# Interface edits in an antibody Fv directed at a DUF6894 protein

The target is a DUF6894 domain-containing protein from Rhizobiaceae, possibly a single domain of it. The site considered here combines a helical face, bearing both charged and nonpolar side chains, with neighbouring strands and loops.

Target sequence: MSRYYFDLRNGDGPLRDEHGIEIGTRSDIVHEVTKILVGLASDELPTTDRATISVKVRDEDGKVLSVSTLFFRHEWIDVR

Starting Fv: VH: EVQLVQSGAEVKKPGASVKVSCKASGYTFTDYYMHWVRQAPGQGLEWIGYINPRSGKTTYRRKFQGRVTMTADTSTSTVYMELSSLRSEDTAVYYCARWLTFYHVHAFAYWGQGTLVTVSS VL: DVQVTQSPSSLSASVGDRVTITCRSSQSPGPLLPPLDPSWYLHKPGKAPQLLIYEASTRASGVPDRFSGSGSGTDFTLTISSLQPEDFATYYCQQSQGGLRTFGQGTKVEIK

Folding the sequences together gives this model.
Amino acid sequence: MSRYYFDLRNGDGPLRDEHGIEIGTRSDIVHEVTKILVGLASDELPTTDRATISVKVRDEDGKVLSVSTLFFRHEWIDVR
Amino acid sequence: EVQLVQSGAEVKKPGASVKVSCKASGYTFTDYYMHWVRQAPGQGLEWIGYINPRSGKTTYRRKFQGRVTMTADTSTSTVYMELSSLRSEDTAVYYCARWLTFYHVHAFAYWGQGTLVTVSS
Amino acid sequence: DVQVTQSPSSLSASVGDRVTITCRSSQSPGPLLPPLDPSWYLHKPGKAPQLLIYEASTRASGVPDRFSGSGSGTDFTLTISSLQPEDFATYYCQQSQGGLRTFGQGTKVEIK
């Protein structure tokens, strides 16, 4: 078990995670990232037509382990 | 230390409005959503909605849509919840609450002390 | 809308008893949605609710190890392994789904 930090970046700018959570496996880190991306998209996307949400995972030493990005775009393509 | 300090108890008549405040300290106010939860006498906890203090975006439970308005004042680190067209069923203790983290843990770790709103004729 | 049902609504127990409270969602998360991952709260009259468990099974800071959480899918459990005098209170589970934050109706634990 080690502590990992999940820094977010969306349309409102960067948000640094100062709390972190204790996680035992890399698979569980990926699950946590997925929860953040899908959950935040579920809460935020109905109000936008374009969004980018990024999660950066840091360890206790400040080392960046991964960056994950979700991109959403809605576009009307009718001829009018 | 995260602290949420709410305004004092209110007594209102049916049809009036009430505005409850929640002053935050000990963290970056605009980095966290602020939620509101109430408990009527003899009832369980009921989530009302939240505000993102950075953008002003709000989400309300459907039951409260049209009667509740949440606002944030970033200069004073204070969130307000206004409930209009009050009924006797709105008598409750109203709490502001913040999640443990910005988003990845959906658990209310920090609570205000509660504000009793009494609606009586 | 998702409904969250706790069982039982109330129970009577003695100090030292093992207590089990369940939390059930009316809907499972879809394959693309996050797990429900409930949190559990203790609430006493005149005090703010206290977070006990988050992410289904993680104890909040300062919570005694007699409190444990388990479960998956739509069914979750809070267990108090040996009830103490300070544990007589009302317990709530809370889940997030579809942008909504839903509390169960509560379980009152009373002294026998």
């Amino acid at each position: 078990m080690s502590r990992y930090y999940f820094d977010l970046r969306n349309g409102d700018g960067p948000l640094r995670d100062e709390h972190g959570i204790e996680i035992g496996t890399r698979s569980d880190i990926v699950h946590e990232v997925t929860k953040i991306l899908v959950g935040l998209a579920s809460d935020e996307l109905p109000t936008t037509d374009r969004a980018t949400i990024s999660v950066k995972v840091r360890d206790e030493d400040g080392k960046v382990l991964s960056v994950s990005t979700l991109f959403f775009r809605h576009e009307w393509i009718d001829v009018r | 230390e995260v602290q949420l300090v709410q305004s004092g108890a209110e007594v209102k008549k049916p049809g009036a409005s009430v505005k409850v405040s929640c002053k935050a300290s000990g963290y970056t106010f605009t980095d966290y959503y602020m939620h509101w939860v109430r408990q009527a006498p003899g009832q369980g906890l009921e989530w009302i909605g939240y505000i993102n203090p950075r953008s002003g975006k709000t989400t309300y439970r459907r039951k409260f849509q049209g009667r509740v308005t949440m606002t944030a004042d970033t200069s004073t680190s204070t969130v307000y919840m206004e409930l209009s067209s009050l009924r006797s069923e709105d008598t409750a203790v109203y709490y502001c609450a913040r999640w443990l983290t910005f988003y990845h843990v959906h658990a209310f770790a920090y609570w205000g002390q509660g504000t009793l709103v009494t609606v009586s004729s | 809308d998702v409904q969250v049902t706790q069982s039982p609504s109330s129970l009577s127990a003695s100090v030292g008893d093992r207590v089990t409270i369940t939390c059930r969602s009316s809907q499972s998360p879809g394959p693309l949605l996050p797990p429900l991952d409930p949190s559990w709260y203790l609430h006493k009259p005149g005090k703010a609710p206290q977070l006990l468990i988050y992410e289904a099974s993680t104890r909040a800071s300062g919570v005694p190890d007699r409190f444990s959480g388990s479960g998956s899918g739509t069914d979750f459990t809070l267990t108090i392994s040996s009830l103490q005098p300070e544990d007589f209170a009302t317990y709530y589970c809370q889940q997030s789904q579809g942008g909504l934050r839903t509390f169960g109706q509560g379980t009152k634990v009373e002294i026998k």

All structures and effects on binding described here are computational predictions, and none is measured. Numbering runs sequentially along each chain and follows no antibody scheme. Binder residues are marked VH or VL, and unmarked residues belong to the target. Each design is built on and compared with the incumbent, the best design so far.

## The heavy-chain loops and CDR-L1

Carrying VH Y103V and VH H104N, the binder forms a predicted interaction with the target that is weaker than that of the starting Fv. These CDR-H3 edits replace two rings with smaller side chains. Neither Fv can be placed reliably on the target, so contacts cannot explain the loss.

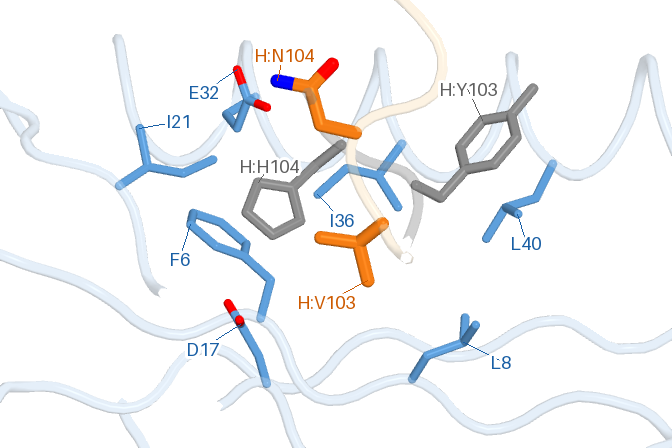
VH Y103V and VH H104N near target F6, D17, I21 and I36, with old side chains gray, new ones orange and target residues blue. Throughout, dashed lines are the polar contacts of just the one model drawn; only those that persist from model to model count as bonds in the text.

For VH Y33R with VL G30L, the computed effect on binding is favorable. The Fv now has a defined placement. In CDR-H1, VH R33 forms a salt bridge with target E44, while in CDR-L1, VL L30 rests against the nonpolar V38. Either pairing could contribute, and both edits pass into the new incumbent.

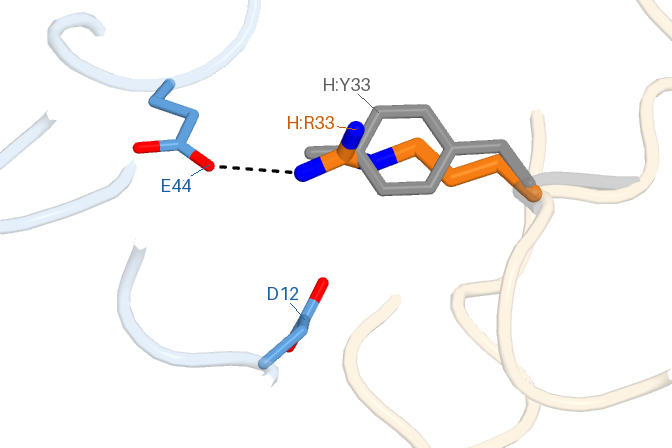
VH Y33R beside target D12 and E44, with the earlier binder superimposed on the new pose.

With VH Y103F and VH V105W, the binder is expected to rank below the incumbent. VH Y103 lies against target D17, I21 and I36 and hydrogen-bonds to D17. Phenylalanine keeps that packing and adds F6, but lacks the bonding hydroxyl. VH W105 presses against I36, G39 and L40, whereas valine only grazes the helix. The added nonpolar contact apparently fails to offset the missing bond or losses elsewhere, including the contact of VH D31 with target L15.

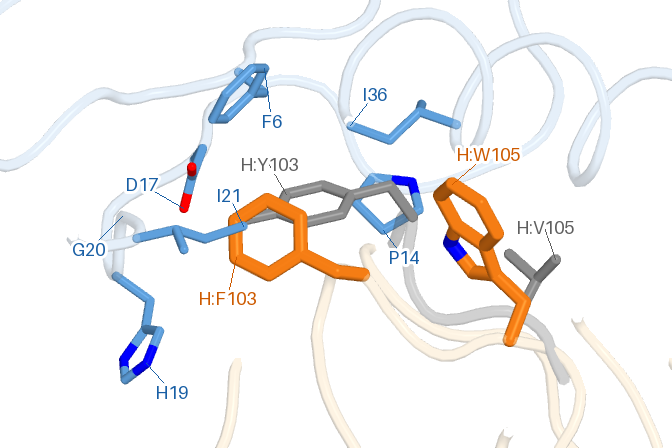
VH Y103F and VH V105W with target F6, D17, I21 and I36.

VH R54N with VH T101E gives a worse predicted binder. VH R54 in CDR-H2 hydrogen-bonds to the backbone of target D12, and VH T101 in CDR-H3 sits against H19. Neither replacement holds a steady contact. The salt bridge from VH R33 to E44 also disappears, suggesting a disturbance beyond the edited positions.

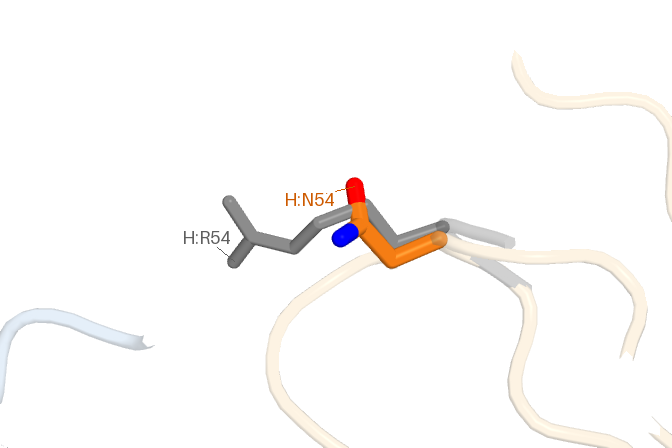
VH R54N, with the earlier binder superimposed on the new pose and no target residue near enough to draw.

## CDR-L3 and the surrounding loops

Carrying VH K57R and VL G99R, the binder is modelled to interact more weakly than the incumbent. VH K57 hydrogen-bonds to target T47, and VL G99 in CDR-L3 makes a backbone-to-backbone hydrogen bond with S42. A long arginine might hinder that close approach, but the edited Fv has no reliable placement in which to check this.

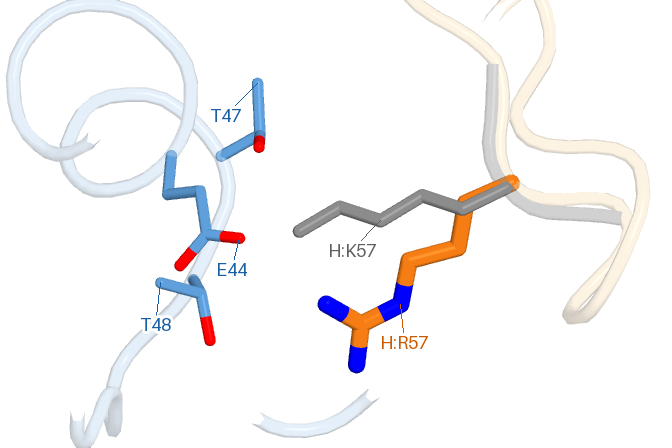
VH K57R near target E44, T47 and T48, with the variant superimposed on the earlier pose.

For VH Y103F with VL G99Y, the predicted effect is strongly unfavorable. The design removes the hydroxyl that bonds to target D17 and puts a ring where glycine meets S42. Its position on the target becomes uncertain. Because VH F103 retains a defined pose alongside VH W105, the VL tyrosine plausibly adds to the damage.

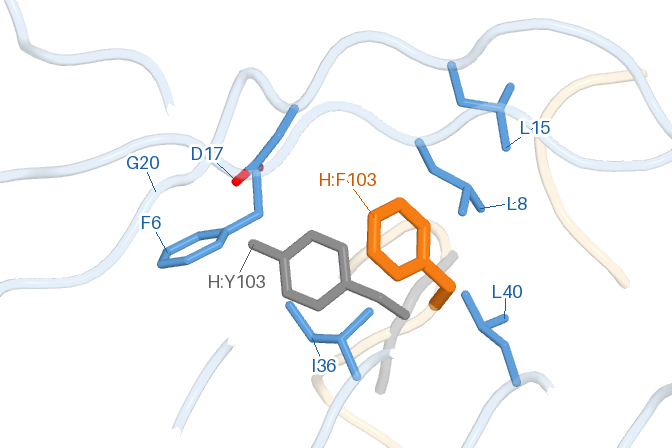
VH Y103F among target F6, L8, D17, I36 and L40.

With VH Y103A and VL R101K, the binder is predicted to rank below the incumbent. Alanine removes the ring that contacts target D17, I21 and I36. Lysine keeps the charge of VL R101, which forms a salt bridge with D43, but lacks its broad guanidinium group. No dependable pose emerges to separate these effects.

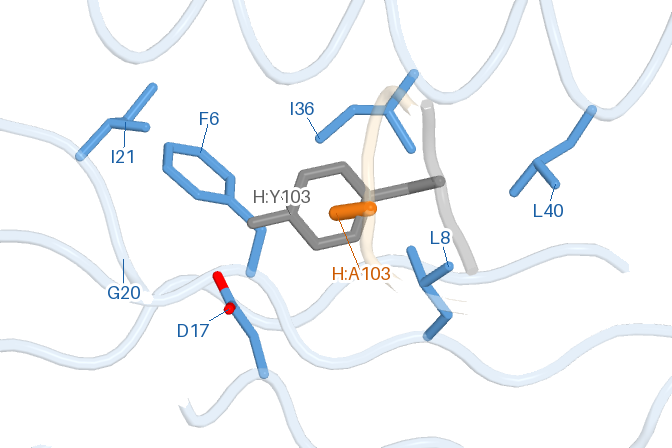
VH Y103A among target F6, D17, I21 and I36.

VH R54N with VH F102L yields a worse binder in the model. Here VH N54 preserves the hydrogen bond to the target D12 backbone, though not the arginine's packing. VH F102 spans L8, L15, R16 and D17, whereas leucine reaches only D17. A broad ring probably covers this patch better, and a new bond from VH Y103 to the G20 backbone does not rescue the design.

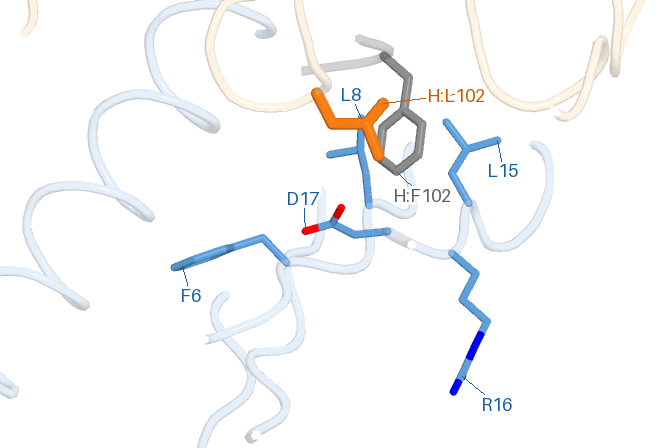
VH F102L with target F6, L8, L15, R16 and D17.

Carrying VH K57I and VL G98Y, the binder has a weaker computed interaction than the incumbent. An isoleucine side chain cannot reproduce the lysine's hydrogen bond to target T47, and tyrosine adds bulk where VL G98 skims S42 and P46. Either could matter, but the resulting placement is too uncertain to interpret.

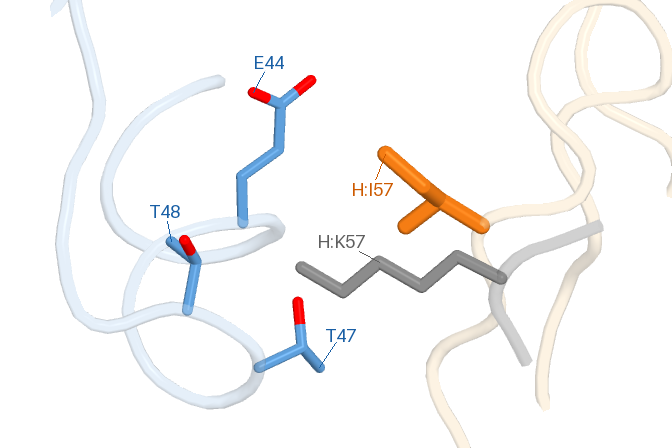
VH K57I near target E44, T47 and T48.

For VL P35L with VL R101K, the modelled effect is strongly unfavorable. VL P35 only brushes target K35, although its rigid ring may shape CDR-L1, and VL R101 pairs with D43. Both designs containing VL K101 lose a reliable pose, which suggests a preference for arginine without isolating it.

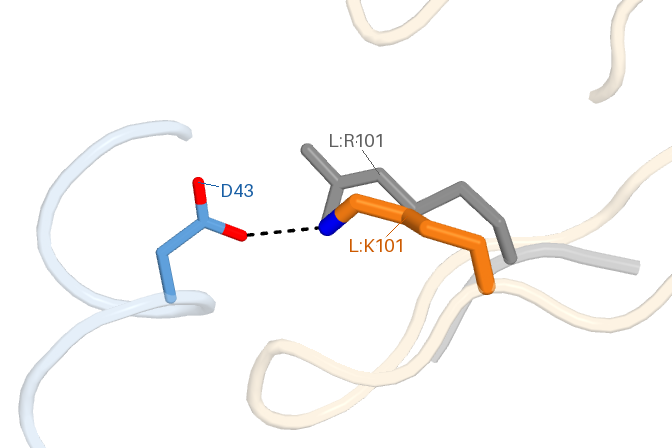
VL R101K beside target D43.

## The target helix

With VH V105L and VL P35I, the binder is expected to rank above the incumbent. VH L105 settles against target G39 and L40, which valine scarcely reaches, while VL I35 remains as marginal to K35 as proline. A modest aliphatic extension may suit the helix surface left open by G39, where the earlier tryptophan may be too large.

CDR-L1 contacts also shift: VL L33 moves from target T34 to V38, VL L30 leaves V38, and VL P34 meets T34. VH R33 loses its bridge to E44. The gain cannot be assigned to one edit, and both are carried forward.

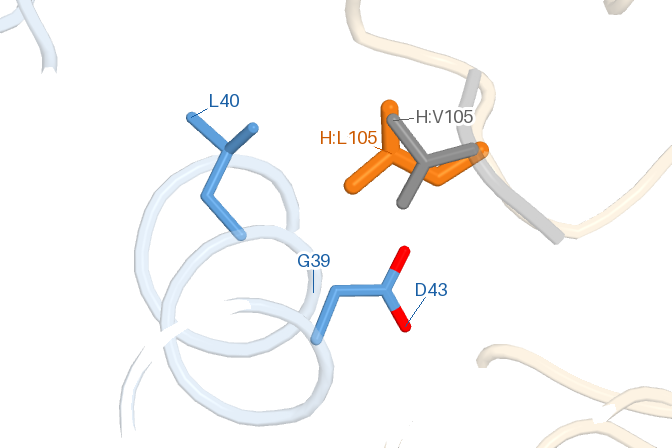
VH V105L with target G39, L40 and D43.

VH N52D with VL G99N brings essentially no change in predicted binding. VH D52 replaces a hydrogen bond to target D12 with an encounter between negative charges. VL G99 is only loosely engaged in this incumbent, and asparagine gains contact with D43, as does VH L105. These changes may cancel, and neither edit is kept.

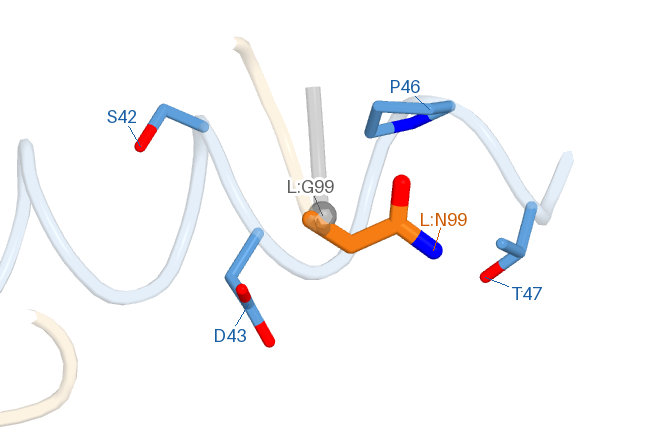
VL G99N near target S42, D43, P46 and T47.

Carrying VL L36F and VL G99I, the binder forms a computed interaction that roughly matches the incumbent's. VL L36 lies against target K35 and V38, whereas phenylalanine covers V38, G39 and S42. VL L33 and VL P34 lose helix contacts, and VL I99 makes only glancing ones. Packing seems merely redistributed, and the incumbent stays.

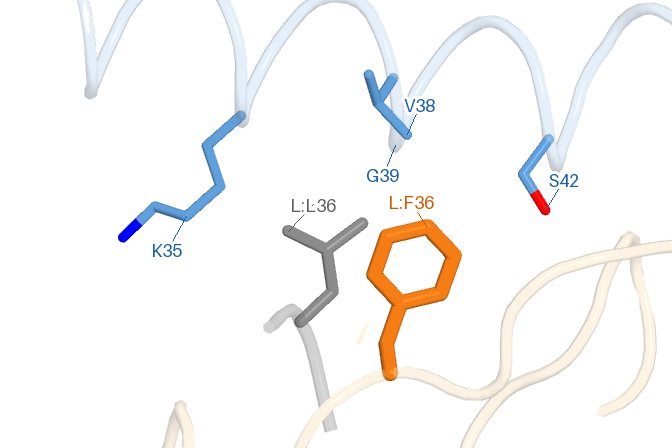
VL L36F with target K35, V38, G39 and S42.

## Around the target's acidic residues

For VH R54E with VL E55Y, the predicted effect is unfavorable. VH E54 loses the hydrogen bond to the target D12 backbone and brings negative charge toward that aspartate. In CDR-L2, VL Y55 removes a like-charge approach to E32 and still lies against K35, but gives up the salt bridge to that lysine. The lost bonds plausibly outweigh both this relief and a restored bridge from VH R33 to E44.

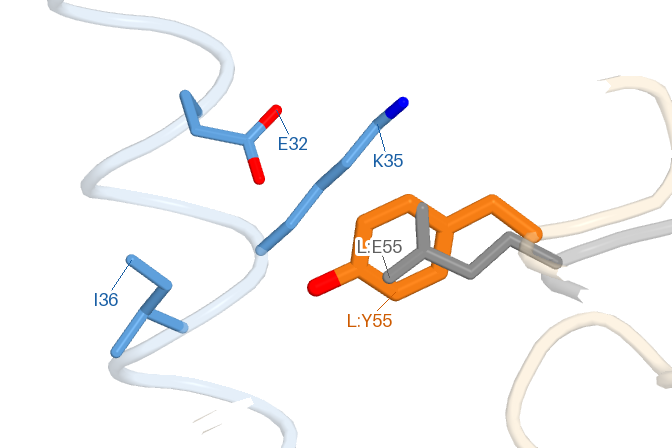
VL E55Y with target E32, K35 and I36.

With VH R33W and VL G98A, the binder is computed to rank below the incumbent. VH R33 at this stage forms salt bridges with target D12 and D43, whereas uncharged tryptophan merely grazes D12. VL A98 keeps glycine's faint contact with S42 and P46, so the lost charge pairing is the likelier cause.

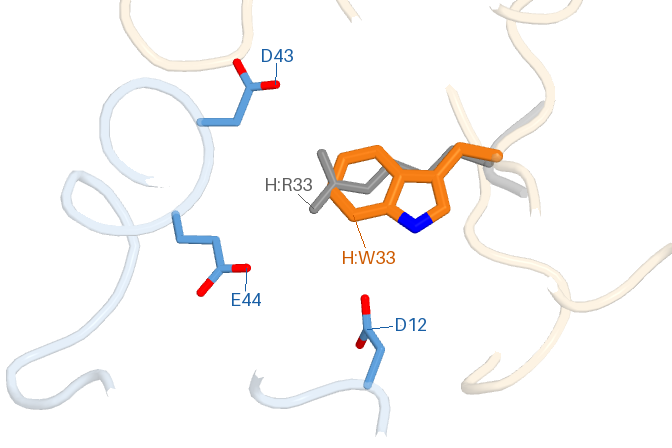
VH R33W near target D12, D43 and E44.

VH S55R with VH W99I gives a better predicted binder. VH S55 has no steady target contact, and arginine just reaches G11 and D12. VH W99 brushes D43, while isoleucine holds no contact, and VH R33 now nestles against D43. Added positive charge near D12 may help, as may extra room around D43, but these light contacts explain the gain only partly. Both edits enter the incumbent.

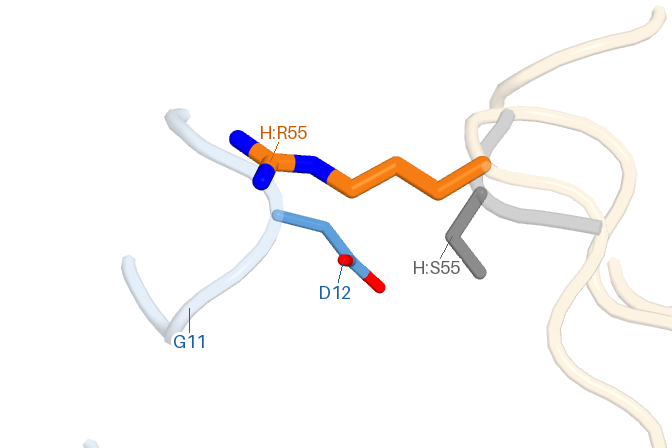
VH S55R beside target G11 and D12.

Carrying VH Y103W and VL L33P, the binder is predicted to interact more weakly than the incumbent. Tryptophan keeps the hydrogen bond to target D17 and the contacts with F6 and I36, but loses tyrosine's packing against D17 and I21. VL P33 exchanges a faint contact with V38 for one with S42. A poorer ring fit or a stiffened CDR-L1 could be responsible.

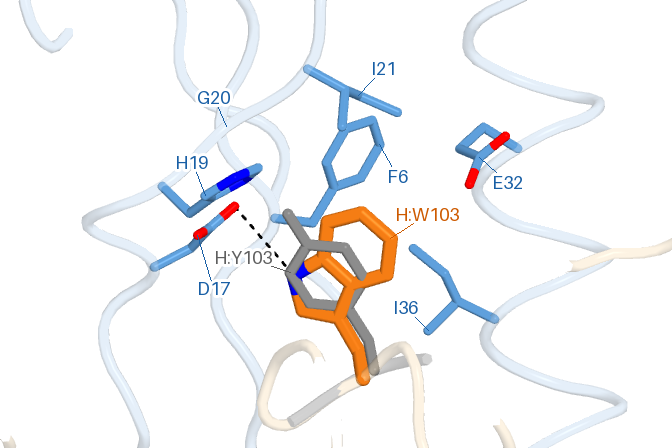
VH Y103W among target F6, D17, I21 and I36.

## The whole interface

The best design carries VH Y33R, VH S55R, VH W99I, VH V105L, VL G30L and VL P35I. Its predicted binding is far better than that of the starting Fv, and its interface is modelled with moderate confidence.

Best design: VH: EVQLVQSGAEVKKPGASVKVSCKASGYTFTDYRMHWVRQAPGQGLEWIGYINPRRGKTTYRRKFQGRVTMTADTSTSTVYMELSSLRSEDTAVYYCARILTFYHLHAFAYWGQGTLVTVSS VL: DVQVTQSPSSLSASVGDRVTITCRSSQSPLPLLPILDPSWYLHKPGKAPQLLIYEASTRASGVPDRFSGSGSGTDFTLTISSLQPEDFATYYCQQSQGGLRTFGQGTKVEIK

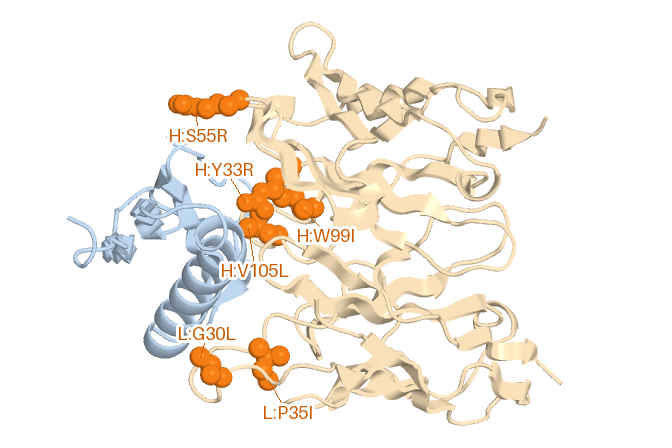
The whole complex, with the target pale blue, the binder pale orange and side chains that differ from the start as orange spheres.

The predictions favor positive charges and hydrogen-bond donors facing the target's acidic residues. VH R33 and VL R101 pair with D43, while VH N52 and VH R54 engage D12. The basic K35 takes an acidic partner, VL E55.

They also favor aromatic rings in CDR-H3, with VH F102 over target L8 and L15 to D17, and VH Y103 bonding to D17 amid F6, I21 and I36. The helix appears to suit moderate nonpolar side chains: VH L105 at L40, and VL P34 and VL L36 around K35 and V38.

Because every edit comes paired with another, preferences at single positions remain inferences. Within that limit, the predictions argue against replacing VH Y103, shrinking VH F102, substituting VH K57, giving up arginine at VH 33, VH 54 or VL 101, and placing very large side chains on the CDR-L3 glycines.